The target is a terminase from Bryobacterales, possibly a single domain of it.

Target sequence: MPSSEFRLWADADRFARGALNFTPDPVQAEILRSTSRRILLNCCRQWGKSTVTAALIAHRLVHGGPRTLVVAVAPALRQSAELLHKTAAFLRLCDIRPRGDGRNQASLVLPNGARMVALPGRDATIRGFSAVSLLVFDEAARVPDETYFALRPMIAANSNAAIFAISTPHGQTGFFYDAWINGGSTWSRWQVTAPECPRIGPEFLEEERHNLTDIWFRQEYLCEFLQSQDCVFPADLVDAALFGSEDPL

Starting nanobody, numbered sequentially along the chain rather than by an antibody scheme: QVQLVESGGGLVQAGGSLRLSCAASGFTGSIHEAHWYRQAPGKEREWVAAIRAEGGSRHYADSVKGRFTISRDNAKNTVYLQMNSLKPEDTAVYYCNVEIRIDDNTFKFYWGQGTQVTVSS

In silico complex, binder last:
């Protein structure tokens, strides 16, 4: 009894299998067992990078103690809130009923005092957090550099704090690409392309290749950092042509 | 004991230039990443520029792109911020921040005490 419960708390792989009813694939299990505090996931659509990340977050929230604070950031609040909702679903499997914090639209507070907050990537006023235990960038390749660098001081007071950045590629630009290419041995890197994913069949992949542009397929399913997307057809220029000279909201 | 000493601040007229220095000492090894932040009175601290040790990649906040340049001298463990075409809104205390890798999985962040930059109109 105590040794079994202790093993569920020992690492996130055992926790996922025993408490979350989630059986990771071999690469997901490697990530769950990793002790790295700087993680890059460059993994294809539909491999489950949000699910494995939610399992990691749930493990940290349950085992990290009452001062544990996880901040999840994505380009839009809806995206970071989805990661928070996956985390909440895992916590309910543990018989943990989190509540909101009464201040943030997307938040979790566990009975043990651990917290998670989901934030959009463009709001500078969200910098009020300190002593963050885990800073997660979802769709990190699409989060502005200004946001990433503005939020890094949140972890400064905690030498055990971690940064997880998960994404498909978005050109050869930005902090996600830079960390992937130039981050050296500091970052632990995992890449899983769609052909390598056991849950993605060749018929589905061929259908997606037919229905998508070559650039989008190579980016989202083959995890390639493509240079031409930023040099020939910048997203700003394409958006302006499709939507006129409209200001973004 | 790790120490960061910023210097190079002062009073300058709009359109002028200043060069900030951040000298790091009291550690073995090298700086993994270095940053400049600034804080104007009554405002929250904001990020200005970053430079990575490996690859030397540089990043800038939109408000300073084209006017500010971050650089480093690894031999001196010193980080610089060249500030050109200064504007009154650049008035702030400027802080150097460095991330030092202690071992494969441990990082320490150090802050300087800041240097005042005042841009008069």
């Amino acid at each position: 009894m105590p040794s079994s419960e202790f093993r569920l708390w020992a690492d996130a792989d055992r926790f996922a299998r025993g408490a979350l009813n989630f059986t990771p694939d071999p690469v997901q299990a490697e990530i769950l067992r990793s002790t790295s505090r700087r993680i890059l996931l460059n993994c294809c659509r539909q491999w489950g990078k949000s699910t494995v990340t939610a399992a990691l977050i749930a493990h940290r929230l349950v085992h990290g103690g009452p001062r544990t604070l996880v901040v999840a950031v994505a380009p839009a609040l809806r995206q970071s809130a989805e990661l928070l909702h996956k985390t909440a679903a895992f916590l309910r499997l543990c018989d943990i009923r989190p509540r909101g914090d009464g201040r943030n639209q997307a938040s979790l507070v566990l009975p043990n005092g651990a917290r998670m907050v989901a934030l959009p990537g463009r709001d500078a006023t969200i910098r009020g957090f300190s002593a963050v235990s885990l800073l997660v960038f979802d769709e990190a390749a699409r989060v502005p550099d200004e946001t990433y660098f503005a939020l890094r001081p949140m972890i400064a007071a905690n030498s055990n704090a971690a940064i997880f950045a998960i994404s498909t590629p978005h050109g050869q630009t930005g902090f996600f690409y830079d960390a992937w290419i130039n981050g050296g041995s500091t970052w632990s890197r995992w890449q899983v392309t769609a052909p390598e994913c056991p849950r993605i069949g060749p018929e589905f992949l061929e259908e997606e290749r037919h229905n998508l542009t070559d650039i989008w397929f190579r980016q989202e399913y083959l995890c390639e950092f493509l240079q031409s997307q930023d040099c020939v057809f910048p997203a700003d220029l394409v958006d302006a042509a499709l939507f006129g000279s409209e200001d973004p909201l | 004991q790790v120490q960061l000493v910023e210097s190079g601040g002062g009073l300058v007229q709009a359109g002028g230039s200043l060069r900030l220095s951040c000298a790091a000492s009291g550690f073995t090894g090298s700086i993994h990443e270095a940053h400049w932040y600034r804080q104007a009175p009554g405002k929250e601290r904001e990020w200005v520029a970053a430079i990575r040790a490996e690859g030397g990649s540089r990043h800038y906040a939109d408000s300073v792109k084209g006017r500010f340049t971050i650089s480093r001298d690894n031999a001196k463990n010193t980080v610089y911020l060249q500030m050109n075409s200064l504007k009154p809104e650049d008035t702030a205390v400027y802080y150097c921040n460095v991330e030092i890798r202690i071992d494969d999985n441990t990082f320490k962040f150090y802050w300087g005490q800041g240097t005042q930059v005042t841009v008069s109109s």

Every structure and change in binding described here is a computed prediction, and none has been measured.

What happens when the nanobody has asparagine in place of Gly55 and isoleucine in place of Phe107? The mutant scores far below the baseline, here the starting design, which is kept. Gly55 in CDR2 only grazes the target's Asn182, whereas Phe107 in CDR3 rests against the target's Arg38 and Thr186. A branched isoleucine may cover that surface less well than a flat ring, but the mutant cannot be placed reliably on the target, and neither substitution can be singled out.

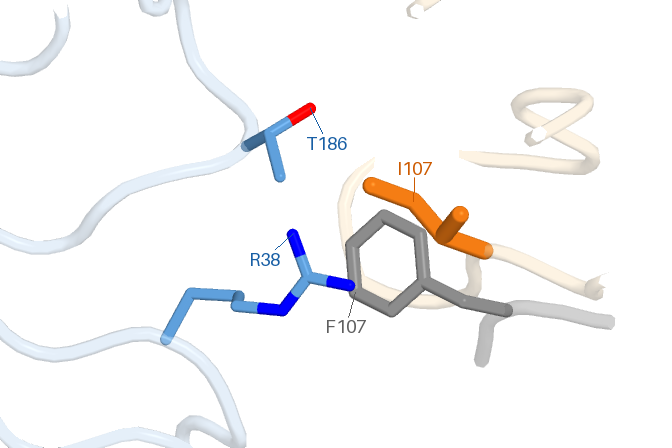
Isoleucine in place of Phe107 beside the target's Arg38 and Thr186, with the old side chain gray, the new one orange and target residues blue. In every panel, a dashed line is a polar contact in that particular model; the description keeps to bonds found in a majority of the models.

How does the binder fare with lysine in place of Arg52, leucine in place of Arg101 and threonine in place of Asn105? The modelled interface deteriorates sharply, and the baseline stands. Arg52 in CDR2 forms a salt bridge with the target's Asp178. In CDR3, Arg101 hydrogen-bonds to the target's Ser185 and Thr186, and Asn105 to the backbone of its Thr35 and Arg37. Lysine keeps the charge, but leucine's side chain cannot hydrogen-bond and threonine has less reach. With no dependable model of the complex, lost polar contacts are only a plausible explanation.

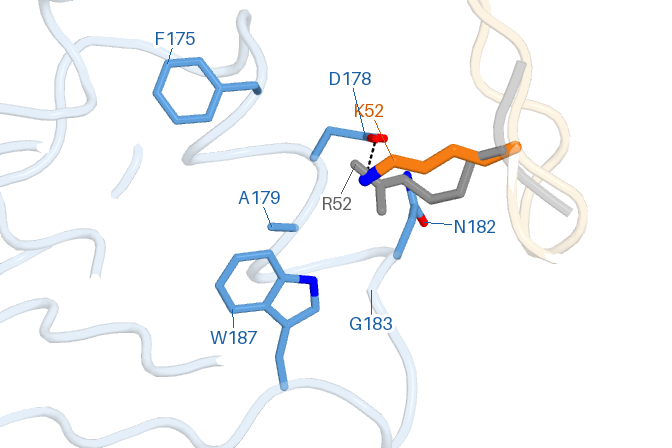
Lysine in place of Arg52, with the target's Asp178, Asn182 and neighboring residues.

What does glutamine in place of Phe109 do? This mutant scores far above the baseline and replaces it. The CDR3 phenylalanine lies against the target's Ile155 and Ala156. Glutamine retains the Ala156 contact and adds a hydrogen bond to the backbone of the target's Arg152, while the binder's Thr106 gains one to the target's Arg37. The patch looks hydrophobic, but it also offers a backbone partner, which an amide can use and a phenyl ring cannot.

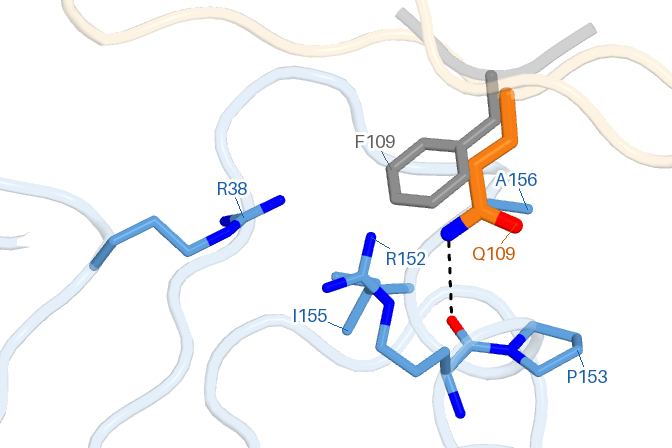
Glutamine in place of Phe109 near the target's Arg152, Ile155 and Ala156.

What comes of aspartate in place of His32, serine in place of Gly55 and serine in place of Thr106? The modelled interface improves, and all three join the baseline. In CDR1, Asp32 adds a hydrogen bond to the target's Thr186, which histidine merely touches. Ser55 settles against the target's Asn182, where glycine has no lasting contact. Ser106 gives up threonine's hydrogen bond to the target's Arg37, though the neighboring Phe107 gains a backbone bond with the target's Ser159. The new contacts may outweigh the loss, but the credit cannot be divided.

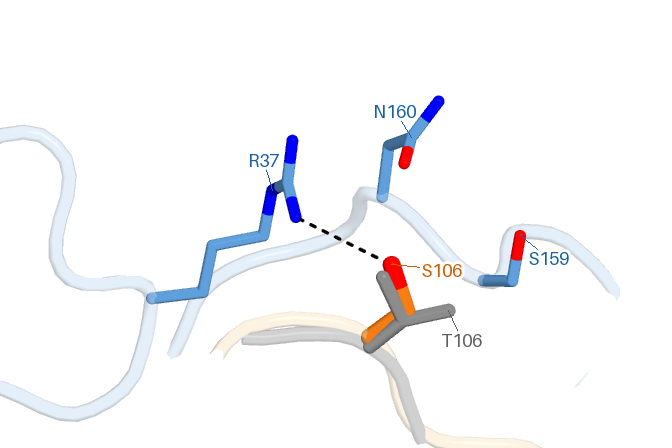
Serine in place of Thr106 beside the target's Arg37, Ser159 and Asn160.

And with tryptophan in place of Glu33 and methionine in place of Gln109? The mutant scores about level with the baseline and is not adopted. Position 33 in CDR1 trades a salt bridge with the target's Arg152 for packing on its Phe149. Met109 lies along the target's Arg152, Pro153 and Ala156 without glutamine's backbone bond. The binder also shifts: its Asp62 gains a salt bridge with the target's Arg122, while its Asp32 and His59 lose hydrogen bonds. Gains and losses appear to cancel.

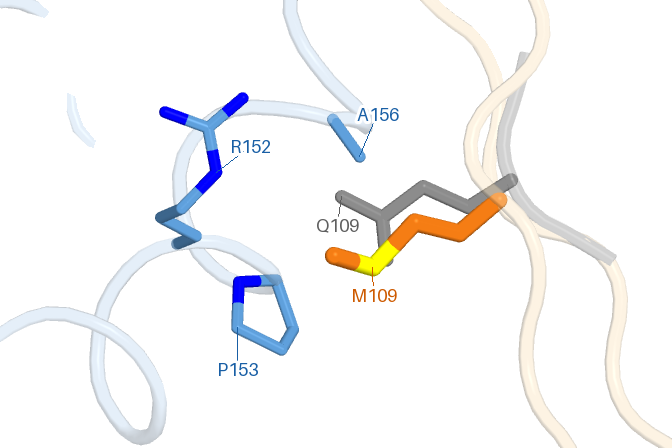
Methionine in place of Gln109 by the target's Arg152, Pro153 and Ala156, with the old binder laid onto the new pose.

What follows from asparagine in place of Arg52, tyrosine in place of Arg101 and threonine in place of Ser106? The result falls far below the baseline, so none is kept. Asn52, short and neutral, loses the salt bridge to the target's Asp178 and only brushes its Asn182. Tyr101 leans on the target's Thr186 but lacks arginine's hydrogen bonds to that residue and Ser185. Thr106 recovers its bond to the target's Arg37, apparently too little to compensate.

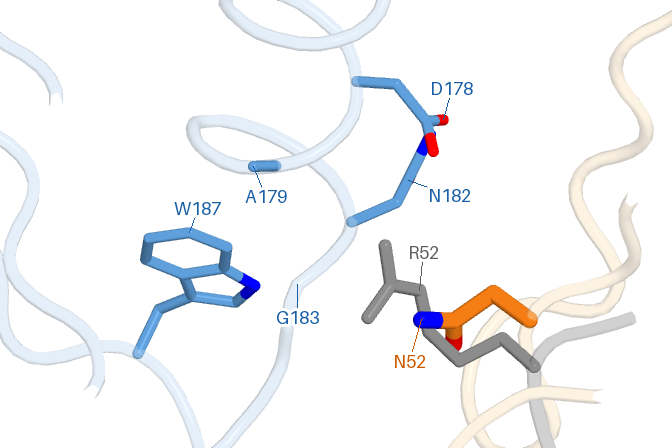
Asparagine in place of Arg52 near the target's Asp178, Ala179 and Asn182.

What is the effect of threonine in place of Arg58 and glutamine in place of Lys108? The mutant scores above the baseline, and both substitutions are carried forward. Position 58 in CDR2 has no persistent contact with the target in either form. In CDR3, Lys108 rests on the target's Ser159, whereas Gln108 hydrogen-bonds to the backbone of its Ala156. That bond is the visible gain, although an indirect contribution from Thr58 cannot be excluded.

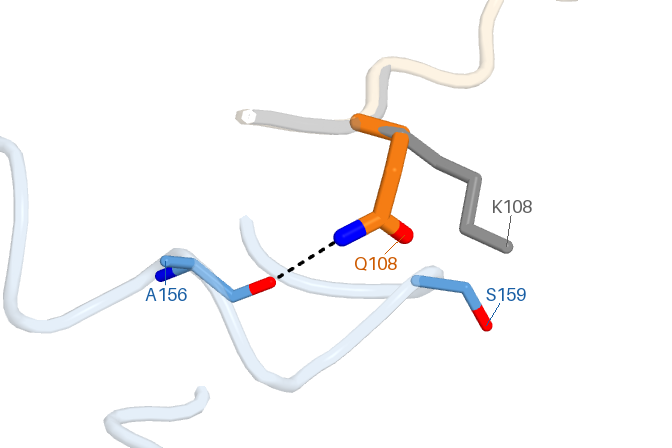
Glutamine in place of Lys108 beside the target's Ala156 and Ser159.

How does glutamine in place of His35 compare? The modelled interface is essentially unchanged in quality, and histidine stays. Its ring, in CDR1, sits against the target's Phe149, which glutamine hardly reaches. The binder's Trp47, Ala50 and His59 also surround Phe149 in the baseline, which may be why weakening this contact matters so little.

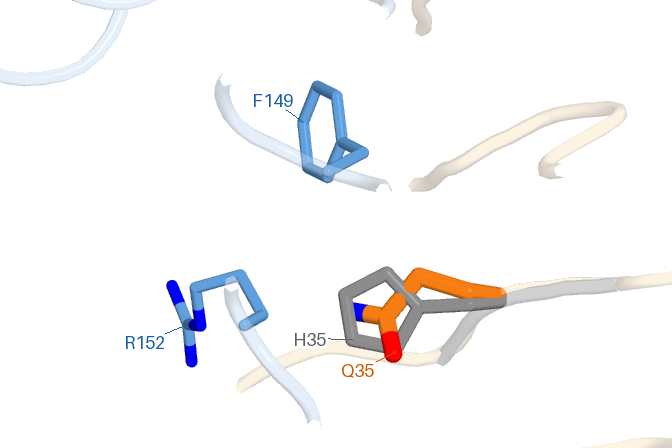
Glutamine in place of His35 with the target's Phe149 and Arg152.

What about glutamate in place of Asp32 and tryptophan in place of Arg52? The modelled interface deteriorates greatly, and the pair is dropped. Glu32 preserves the hydrogen bond to the target's Thr186. Trp52 turns the salt bridge with the target's Asp178 into a hydrogen bond and presses against its Ala179, Gly183 and Trp187. Elsewhere, the binder's Ser106 gains a bond to the target's Arg37 as Asn105 stops packing there. The bulky ring may fit poorly, but the contacts do not readily explain so large a fall.

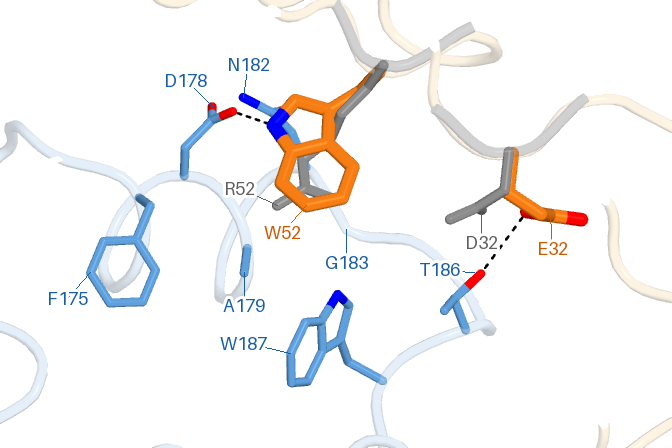
Tryptophan in place of Arg52 and glutamate in place of Asp32, with target residues including Asp178, Thr186 and Trp187.

Where does the design land with tryptophan in place of Glu33 and methionine in place of Arg52? It scores below the baseline, which is retained. Trp33 lies against the target's Phe149 and Arg152, and Met52 against its Asp178, Asn182 and Gly183, so packing replaces a salt bridge at each position. The binder's Asp32 and Gln108 also lose their hydrogen bonds. Nonpolar contact seems an incomplete substitute for these polar pairings taken together.

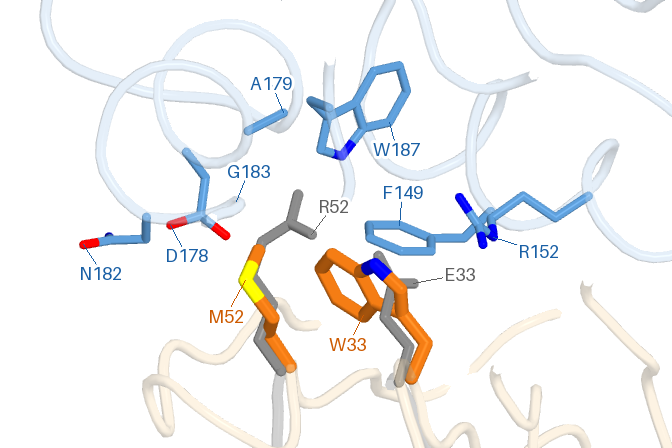
Methionine in place of Arg52 and tryptophan in place of Glu33, near the target's Asp178, Phe149 and Arg152.

What happens with tyrosine in place of Asp32, serine in place of Arg52 and methionine in place of Phe107? This mutant ends up far below the baseline and is set aside. Tyr32 touches the target's Thr186 without aspartate's hydrogen bond, Ser52 keeps no stable hold on the target, and Met107 retains the Thr186 contact but leaves the target's Arg38. The binder's Arg101 also loses its bond to the target's Ser185. These scattered losses probably add up, despite a new bond from the binder's Ser57 to the target's Asn182.

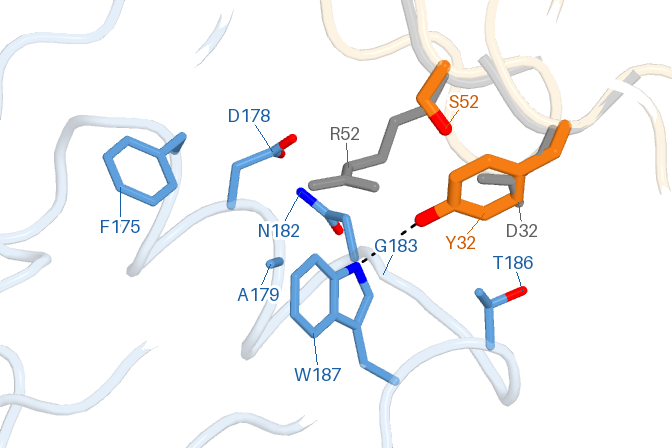
Serine in place of Arg52 and tyrosine in place of Asp32, with target residues including Asp178, Asn182 and Thr186.

What does asparagine in place of Ser57 change? The modelled interface deteriorates, so serine remains. Both residues hydrogen-bond from CDR2 to the target's Asp178, and asparagine also packs against it. However, the binder's Arg52 loses contact with the target's Ala179. The larger side chain may crowd the arginine, suggesting that a small hydrogen-bond donor suits this spot better.

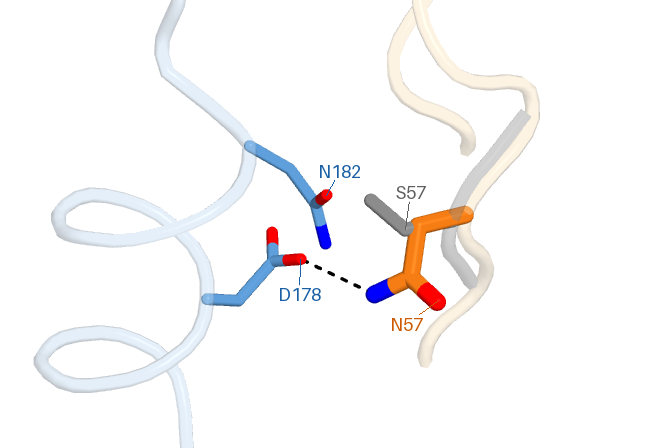
Asparagine in place of Ser57 beside the target's Asp178 and Asn182.

How do lysine in place of His35 and glutamine in place of Glu99 play out? The mutant scores far below the baseline and is discarded. Glu99 in CDR3 forms salt bridges with the target's Arg38 and Arg152, whereas neutral glutamine keeps only a hydrogen bond to Arg152. Lys35 leaves the target's Phe149, the binder shifts, and its Gln108 loses the bond to the target's Ala156. Removing an acid and adding a base near target arginines is probably unfavorable, though the two effects cannot be separated.

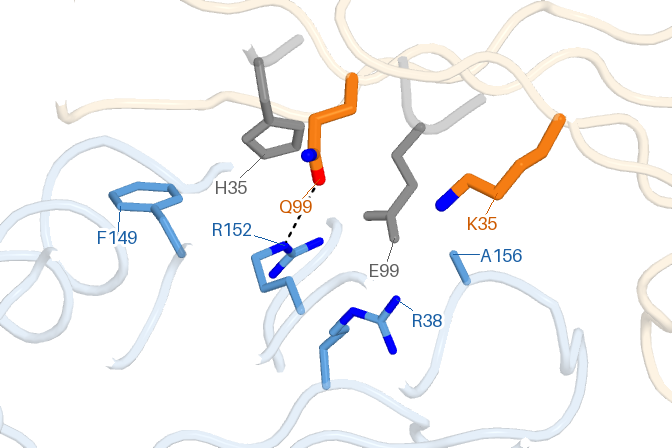
Glutamine in place of Glu99 and lysine in place of His35, with the target's Arg38, Phe149, Arg152 and Ala156.

What results from asparagine in place of Asp32 and asparagine in place of Arg52? The mutant scores roughly the same as the baseline, which stays. Asn32 keeps the hydrogen bond to the target's Thr186. Asn52 again forfeits the salt bridge with the target's Asp178, but the binder's Ser57 and Ser106 gain bonds to the target's Asn182 and Arg37, respectively. Arg52 is therefore replaceable in this setting, which casts suspicion on Tyr101 in the earlier mutant containing Asn52.

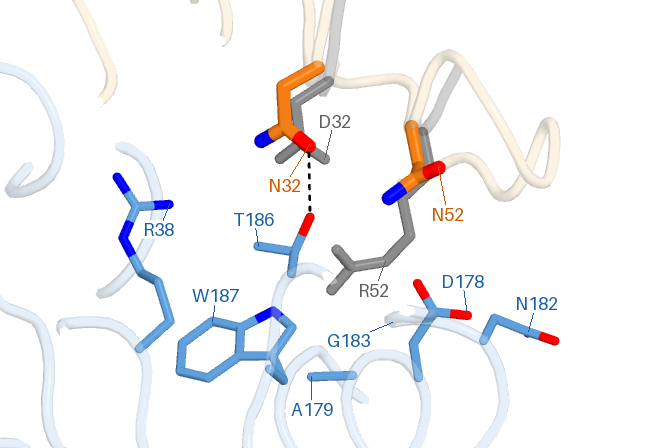
Asparagine in place of both Arg52 and Asp32, with target residues including Asp178, Asn182 and Thr186.

What if the binder has histidine in place of Asp32, asparagine in place of Ser57 and phenylalanine in place of Gln109? The modelled interface deteriorates steeply, and the baseline holds. His32 and Phe109, both starting residues, pack against the target but lack the hydrogen bonds to its Thr186 and Arg152 backbone. Asn57 still bonds to the target's Asp178, while the binder's Arg52 again leaves Ala179 and its Gln108 loses the Ala156 bond. The outcome agrees with the earlier single substitutions at positions 57 and 109.

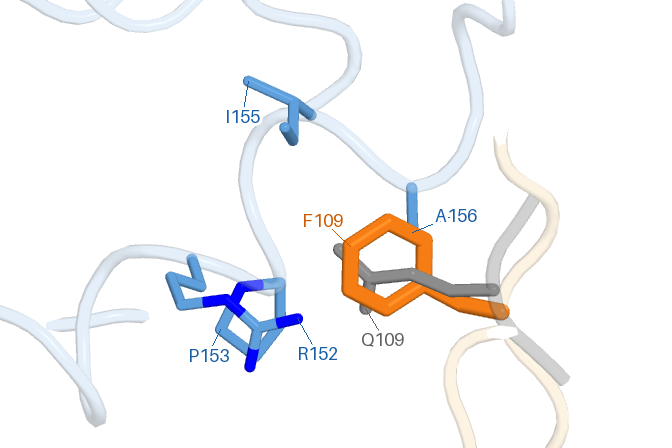
Phenylalanine in place of Gln109 beside the target's Arg152, Pro153, Ile155 and Ala156.

What is the outcome of phenylalanine in place of His59 and tyrosine in place of Ser106? The mutant scores on a par with the baseline and is not taken up. Phe59 in CDR2 still packs against the target's Phe149 and Asp178 but cannot make histidine's hydrogen bonds to its Asp145 and Asp178. Tyr106 reaches the target's Asn160, and the binder's Asn105 loosens its hold on the target's Arg37. New hydrogen bonds from the binder's Ser57 and Arg101 may offset these losses.

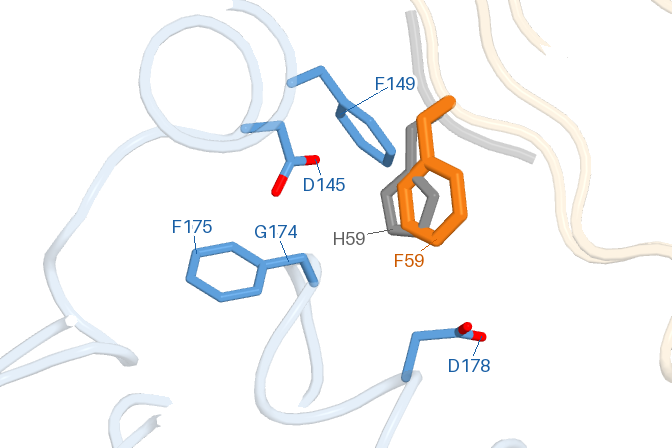
Phenylalanine in place of His59 near the target's Asp145, Phe149, Phe175 and Asp178.

How does the design respond to arginine in place of Glu99 and glutamine in place of Arg101? It scores far below the baseline, and neither substitution is kept. Arginine puts a positive charge where glutamate pairs with the target's Arg38 and Arg152, and the shorter Gln101 may not reach the target's Ser185 and Thr186. Repulsion is a plausible cause, but no trustworthy placement of the mutant emerges to confirm it.

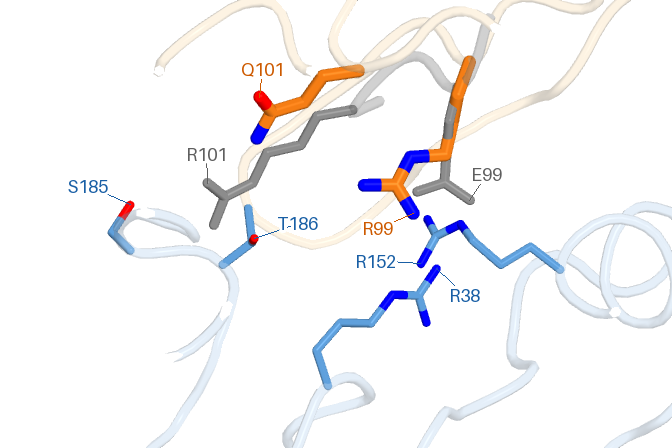
Arginine in place of Glu99 and glutamine in place of Arg101, with the target's Arg38, Arg152, Ser185 and Thr186.

The best design overall carries Asp32, Ser55, Thr58, Ser106, Gln108 and Gln109. It scores far above the starting nanobody, and its interface is predicted with confidence.

Final sequence: QVQLVESGGGLVQAGGSLRLSCAASGFTGSIDEAHWYRQAPGKEREWVAAIRAESGSTHYADSVKGRFTISRDNAKNTVYLQMNSLKPEDTAVYYCNVEIRIDDNSFQQYWGQGTQVTVSS

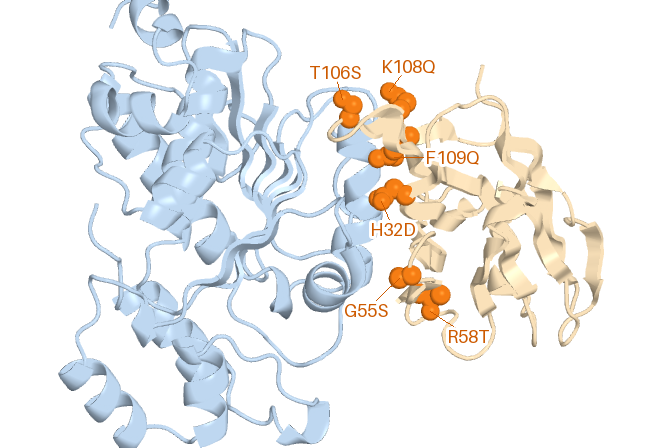
The whole final complex, with the target pale blue, the binder pale orange and side chains that differ from the start as orange spheres.

So what does this target want from a binder? The predictions favor a packed center surrounded by well-matched polar groups. The binder's His35, Tyr37, Trp47, Ala50, His59 and Trp111 cover the target's surface around Phe149 and Pro153. Beside them, the clearest gain comes from glutamine rather than phenylalanine at binder position 109, bonding to the target's backbone, and Gln108 makes a similar bond.

The predictions also favor an acid at binder position 99 facing the target's Arg38 and Arg152, with Arg101, Phe107 and a hydrogen-bonding aspartate or asparagine at 32 around the target's Thr186. Every mutant altering 99, 101 or 107 scores far lower, although none changes them alone. Near the target's Asp178, a small serine is preferred at binder position 57. The salt bridges from the binder's Glu33 and Arg52 are reasonable to keep, but each can be lost in some combination without a predicted cost. What the predictions discourage is added positive charge near the target's arginines, extra bulk at 57, and large rings that displace polar contacts without compensation.